Student: The target is a STAS/SEC14 domain-containing protein from Hymenobacter.

Target sequence: MYMKILYSDDCVQVVLHDNGYRTALEVNWLNRCTGEELQRATVQAIMLARRHQVNAWIANDQGLGKLSLVDMHWAEQMLENMHRDLGLDRFALLMSDLPHNREKFSPYIQKYTKPHSPLELNLFEDIGTARAWALDPQ

Starting minibinder: MEELFEMIRRFFGEEAKKVAQKFYDEHKDDISKMSDKEFLEKIMKFLKDNGINGDYAFSLAYMMKLAFKELVEEQ

Folding the sequences together gives this model.
């Protein structure tokens, strides 16, 4: 098992986890970045998830900036394409502490926590438990 | 190669894929000769000249930059 920082800037730290059975991309949002900085960091994370053929995404949204309508549409496209294009089957979410972001993301949480969803989404308050779930071979 | 263009289509639509393919075909031999800043600026101008200038133009341009650099490095 190993953990490697793949990318880091003022807006995001992207960490790869690999235990030999599963791989997870952990995206730690920083400094409330918005606009083009958020867009660049998002695209960077998506391309890294593809390049490393990860099974799971761990979204640490506690430092995430206030999402615009454009950002929400982009996040929606990202979620819809994660299973189809990237092969991800698990999305671990540490929710944003901004009420605005929690309200905007709520419908997608509801959508992907239903039984038989090809992408399984679970909520966590602790990064350690999120990592354990994302990487669990069972 | 086709996986990256299909990803562009799914995230940004069919017209974005067509324009991205046109860009790659016209500039693939020049990609290694440009800095990241020069390359991104060239992509942004190309997208604008081909009618892609909406709210997602920057995200598309950045995905193209990363994808095309990857394709060139793999060859």
């Amino acid at each position: 098992m190993y953990m490697k920082i793949l990318y880091s800037d003022d807006c995001v730290q992207v960490v790869l986890h690999d235990n030999g059975y599963r791989t997870a991309l952990e995206v730690n949002w920083l400094n409330r970045c918005t606009g083009e900085e958020l867009q660049r960091a998002t695209v960077q994370a998506i391309m890294l998830a593809r390049r490393h053929q990860v099974n799971a995404w761990i979204a640490n949204d506690q430092g995430l900036g206030k999402l615009s309508l454009v950002d929400m549409h982009w996040a929606e496209q990202m979620l819809e394409n994660m299973h189809r294009d990237l092969g991800l089957d698990r999305f671990a979410l540490l929710m944003s502490d901004l009420p605005h972001n929690r309200e905007k993301f709520s419908p997608y949480i509801q959508k992907y926590t239903k039984p038989h969803s090809p992408l399984e989404l679970n909520l966590f308050e602790d990064i350690g438990t999120a990592r354990a779930w994302a990487l669990d071979p069972q | 190669m086709e996986e990256l263009f299909e990803m562009i289509r799914r995230f940004f639509g069919e017209e974005a894929k067509k324009v991205a393919q046109k860009f790659y075909d016209e500039h693939k031999d020049d990609i290694s000769k440009m800095s990241d800043k020069e390359f991104l600026e060239k992509i942004m101008k190309f997208l604008k000249d081909n009618g892609i200038n909406g709210d997602y133009a920057f995200s598309l341009a950045y995905m193209m930059k990363l994808a095309f650099k990857e394709l060139v490095e793999e060859q």

Tutor: All the structures and binding effects we discuss are computed predictions, not measurements.

Student: Would ordering Y62S give me a better binder than I have now?

Tutor: No, a worse one is predicted. Y62, on the binder's helix 4, lies against the target's R40 and V43. Serine reaches only V43. New hydrogen bonds appear elsewhere, but apparently cannot make up for the ring's broad surface.

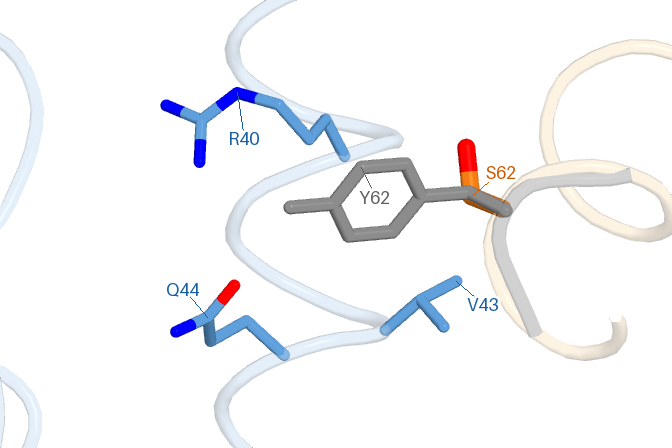
Y62S beside target R40, V43 and Q44, with the old side chain gray, the new one orange and target residues blue. These views use one predicted model apiece and draw its polar contacts as dashes; a bond that most other predictions lack is treated as absent in the text.

Student: Is the variant with L4Y and L66G a stronger binder?

Tutor: No, it is predicted to be far weaker. In the parent, our best design so far, L4 on helix 1 meets target R50, and L66 on helix 4 meets target Q44 and M47. The variant has no reliable placement on the target. Glycine removes packing surface and can loosen a helix, but either mutation could be responsible.

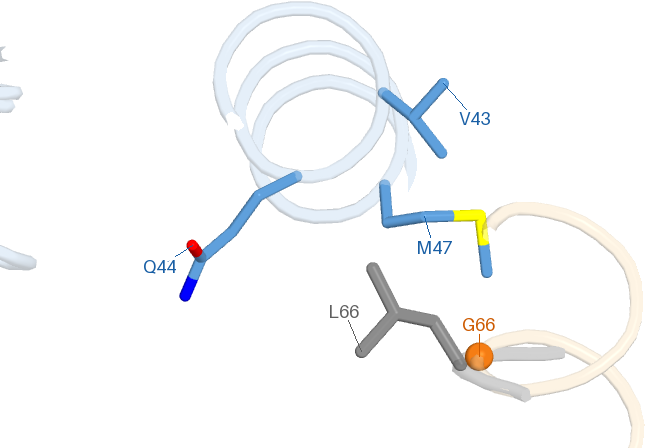
L66G with target V43, Q44 and M47.

Student: How would you rate F12L for binding?

Tutor: Very harmful, most likely. F12 on helix 1 rests against target W74, and with leucine no dependable complex is predicted. Leucine is also hydrophobic, so the ring's size or flat shape may matter.

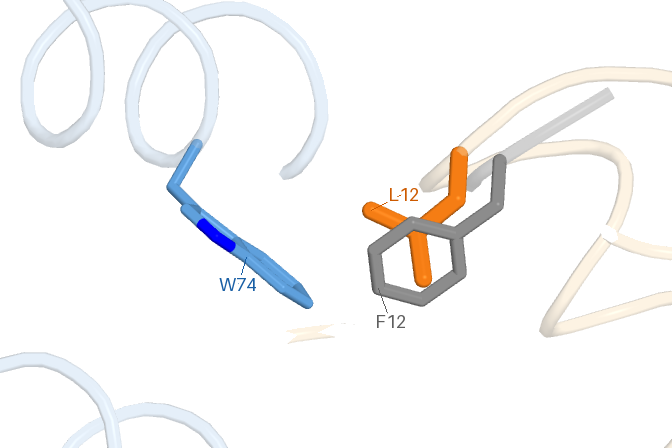
F12L next to target W74.

Student: Do M63V and A67W together reduce binding?

Tutor: Yes, predicted binding drops sharply. On helix 4, M63 nestles against target V43 and M47, while A67 only grazes M47. The variant's binding position is uncertain. Valine is shorter and less comfortable in a helix, and tryptophan may crowd the site, but their effects cannot be separated.

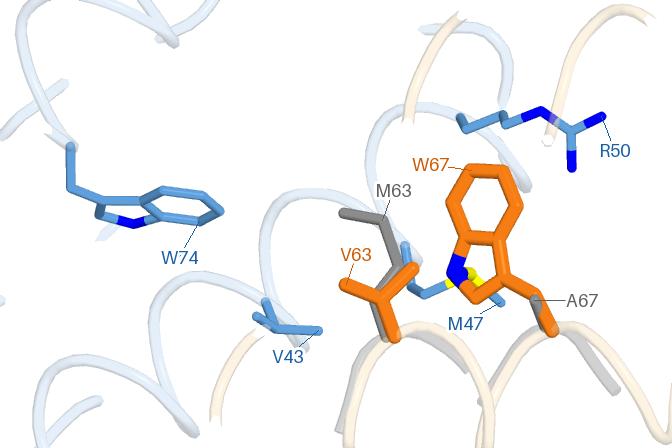
M63V and A67W with target V43, M47, R50 and W74.

Student: Would F12R give me a better binder?

Tutor: No, expect a much worse one. Again the ring against target W74 is gone, and no convincing complex emerges. Since neither a charged nor an aliphatic side chain substitutes, this position seems to prefer an aromatic one.

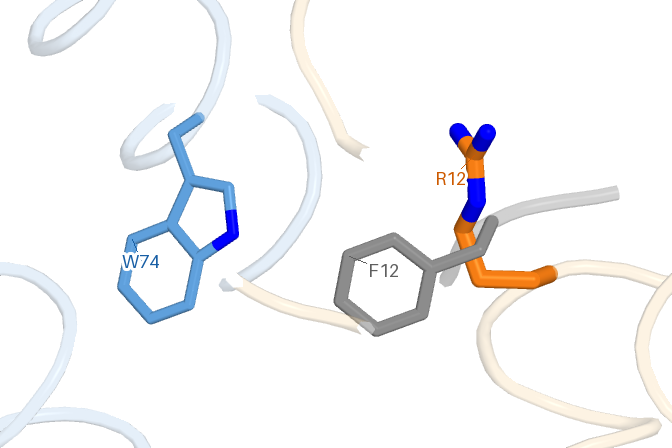
F12R next to target W74.

Student: Is the E70G variant stronger?

Tutor: No, it is modelled as far weaker. E70 on helix 4 forms a salt bridge with target R50, whereas glycine makes no lasting contact. Binder L4 also leaves R50. Binder L71 picks up target M47 and R51, but the lost charge pairing, perhaps with a floppier helix, seems to outweigh that.

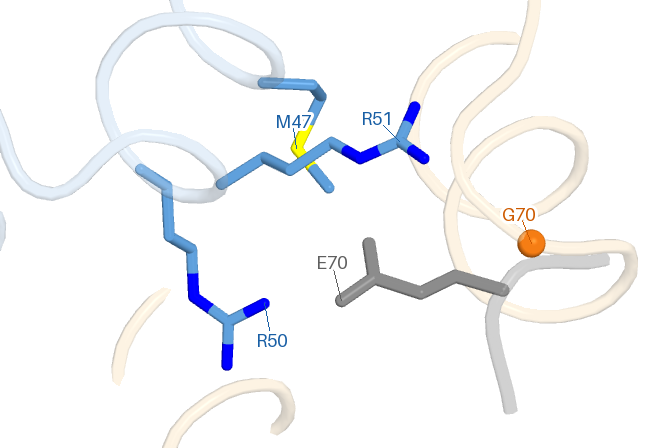
E70G with target M47, R50 and R51.

Student: How does R10N rate?

Tutor: Beneficial, according to the prediction. R10 on helix 1 forms a salt bridge with target D85. Asparagine stays against D85 and hydrogen-bonds to it instead, adding contact with target R84 and a backbone hydrogen bond to target N81. A compact amide may fit this polar patch better than a long, flexible arginine. The parent now carries R10N.

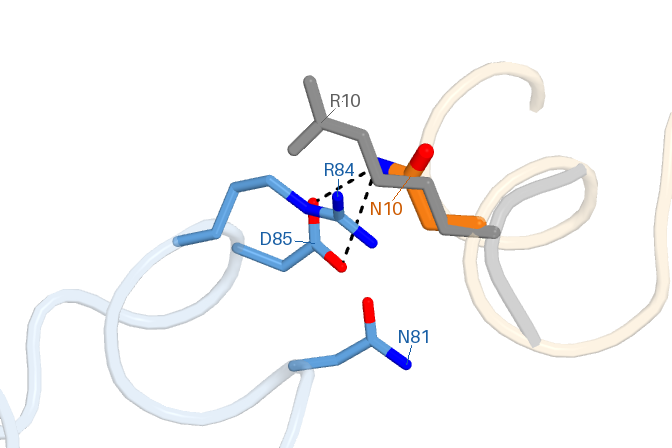
R10N with target N81, R84 and D85.

Student: Does adding F11Y and L47I reduce binding?

Tutor: No, computed binding increases. F11 on helix 1 sits among target I46, W74, M78 and N81. Tyrosine gives up W74, gains M82 and D85, and hydrogen-bonds to D85, which binder N10 stops doing. A ring tipped with a hydroxyl plausibly suits a hydrophobic patch with an acidic edge. The binder's loop residue Y56 also gains hydrogen bonds to target D71 and the V70 backbone.

Binder position 47, on helix 3, has no persistent target contact either way, though this step alone cannot divide the credit. Both mutations join the parent.

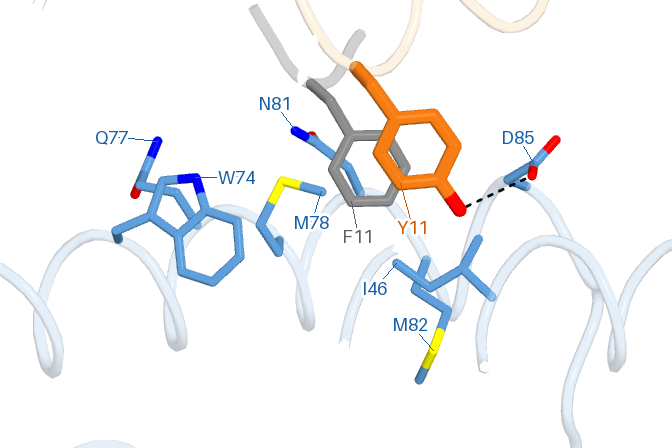
F11Y with target I46, W74, Q77, M78, N81, M82 and D85.

Student: Would ordering M44K improve on this parent?

Tutor: No, the prediction is an equivalent binder. M44 on the binder's helix 3 has no stable hold on the target, and lysine merely brushes target E36, probably too lightly for the opposite charges to help. The parent keeps M44.

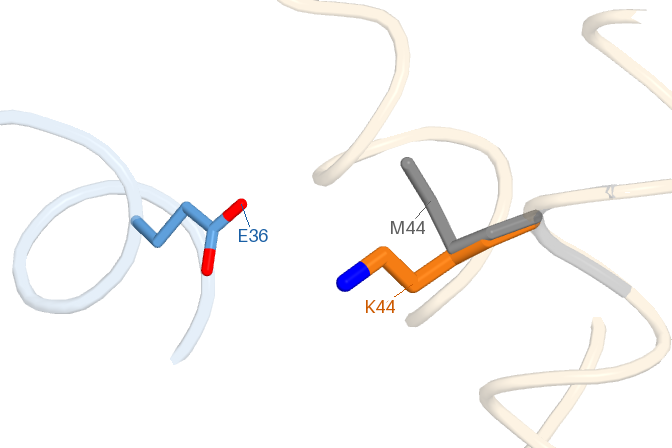
M44K near target E36.

Student: Is the variant with L40F and D55I stronger?

Tutor: No, it is expected to bind about as well. Binder position 40, on helix 3, stays out of the interface. In the loop, D55 skims target Q39 and V70, while isoleucine settles against V70 and H73. Neighboring Y56 trades target Q39 and V70 for H73 and Q77, so gains and losses may cancel. Neither mutation is kept.

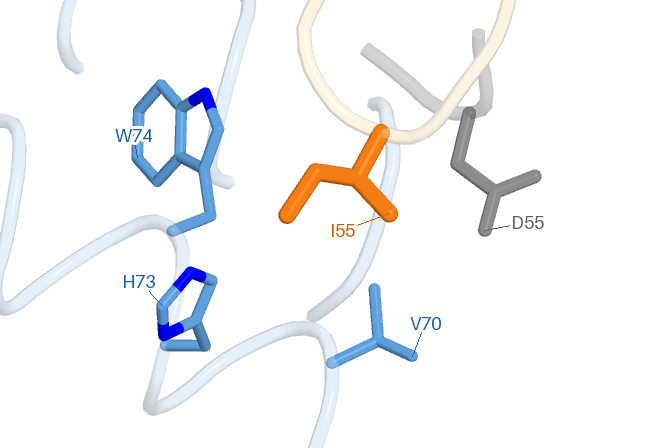
D55I with target V70, H73 and W74.

Student: How would you rate Y56W with M63S?

Tutor: Very harmful, by prediction. Y56 lies against target Q39, V70 and W74 and hydrogen-bonds to V70 and D71. Tryptophan keeps W74 but shifts toward Q77 and M78, without those bonds. Meanwhile, serine at binder position 63 loses target M47 and hardly reaches V43. Both the lost polar anchoring and the thinner hydrophobic packing could contribute.

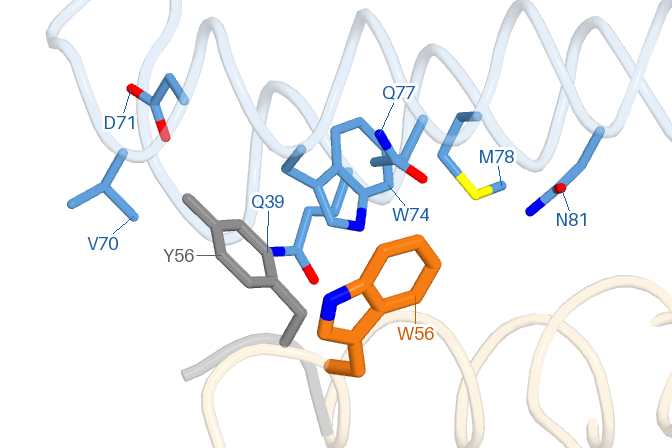
Y56W with target Q39, V70, D71, W74, Q77, M78 and N81.

Student: Does the reversal Y11F reduce binding?

Tutor: Yes, it reduces predicted binding. Phenylalanine touches the same target residues but cannot hydrogen-bond to D85. Binder N10 regains its own bond there, while Y56 loses its bond to the target's D71 side chain and M63 loses target M47. Because binder I47 stays in place, this step isolates the tyrosine's hydroxyl as useful. Y11 stays.

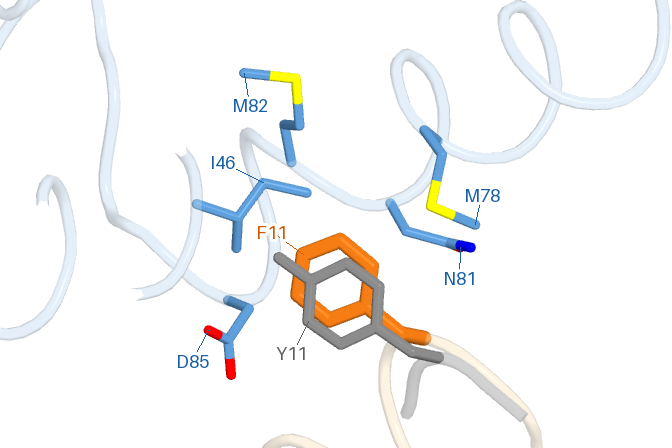
Y11F with target I46, M78, N81, M82 and D85.

Student: Would Y11F together with F58A give me a better binder?

Tutor: No, a far worse one is predicted. Position 11 again loses its bond to target D85. F58 on helix 4 spreads across target E36, Q39 and R40, where alanine makes only glancing contact, and binder S59 lets go of Q39. The drop exceeds that for Y11F alone, suggesting that the F58 ring matters too.

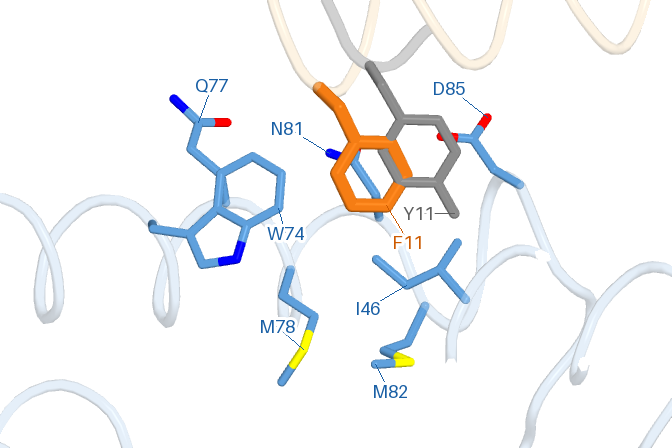
Y11F with target I46, W74, Q77, M78, N81, M82 and D85.

Student: Is the variant with Y56F and F58P stronger?

Tutor: No, it is computed to be weaker. Lacking the hydroxyl, F56 sits against target H73 and W74 with no hydrogen bonds to V70 or D71. Proline keeps target E36 but gives up Q39 and R40. Either loss could explain the result.

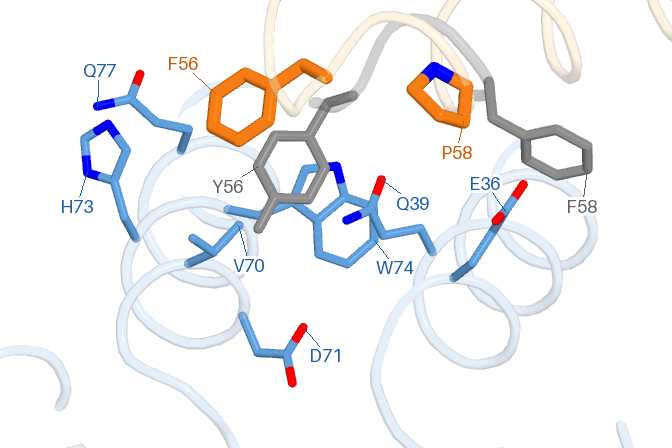
Y56F and F58P with target E36, Q39, V70, D71, H73, W74 and Q77.

Student: How do M7E and Y56I rate together?

Tutor: Very harmful, most likely, and no trustworthy bound arrangement is predicted. In the parent, M7 on helix 1 leans on target M47 and R50. Glutamate would put a charge beside that hydrophobic methionine, and isoleucine cannot reproduce the hydrogen bonds of the Y56 side chain. Without new contacts to inspect, both explanations are tentative.

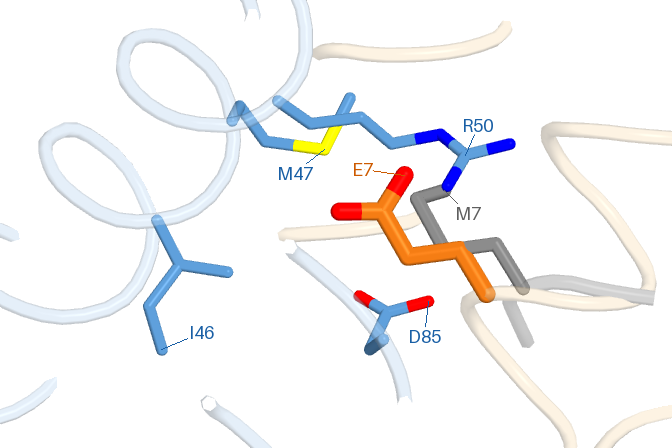
M7E with target I46, M47, R50 and D85.

Student: Do M7Y and M63S reduce binding?

Tutor: Yes, modelled binding falls greatly. Tyrosine keeps target M47 and R50 and adds I46, but serine only skims V43 and M47, which M63 covers. Losing that hydrophobic cover is a plausible cause, although the bulkier tyrosine may have its own cost.

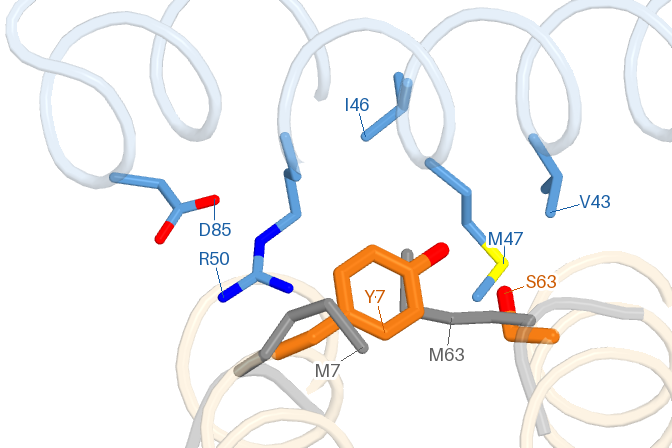
M7Y and M63S with target V43, I46, M47, R50 and D85.

Student: Which design comes out best overall?

Tutor: The one carrying R10N, F11Y and L47I. It is predicted to bind far better than the starting design, with a confidently modelled interface.

Its sequence: MEELFEMIRNYFGEEAKKVAQKFYDEHKDDISKMSDKEFLEKIMKFIKDNGINGDYAFSLAYMMKLAFKELVEEQ

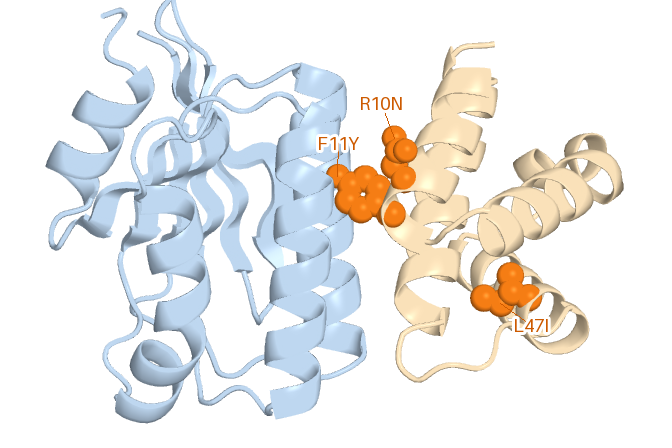
The final complex, with the target pale blue, the binder pale orange and the side chains changed by R10N, F11Y and L47I as orange spheres.

Student: So what does this target want from a binder?

Tutor: The predictions favor large side chains covering the target's helices, secured by hydrogen bonds. They favor tyrosine at binder position 11, covering target I46, M78 and M82 while bonding to D85, and asparagine over arginine at position 10. Loop residue Y56 seems to anchor similarly at target V70 and D71, though it is only ever changed alongside another residue.

Hydrophobic M7, M63 and L66 on the binder surround target M47, while aromatic F58 and Y62 cover the target from E36 to V43, and S59 holds target Q39. Acidic E3 and E70 pair with target R50 and R51, respectively, in the final model.

The predictions argue against removing the Y11 hydroxyl, the E70 side chain or the rings at 12, 58 and 62, even though F12 is not a main contact in the final model. Paired mutations also caution against shrinking M63 or L66. Extra contacts from binder positions 44 and 55 bring no predicted gain in these variants, so the priority is to preserve the central packing and its hydrogen bonds.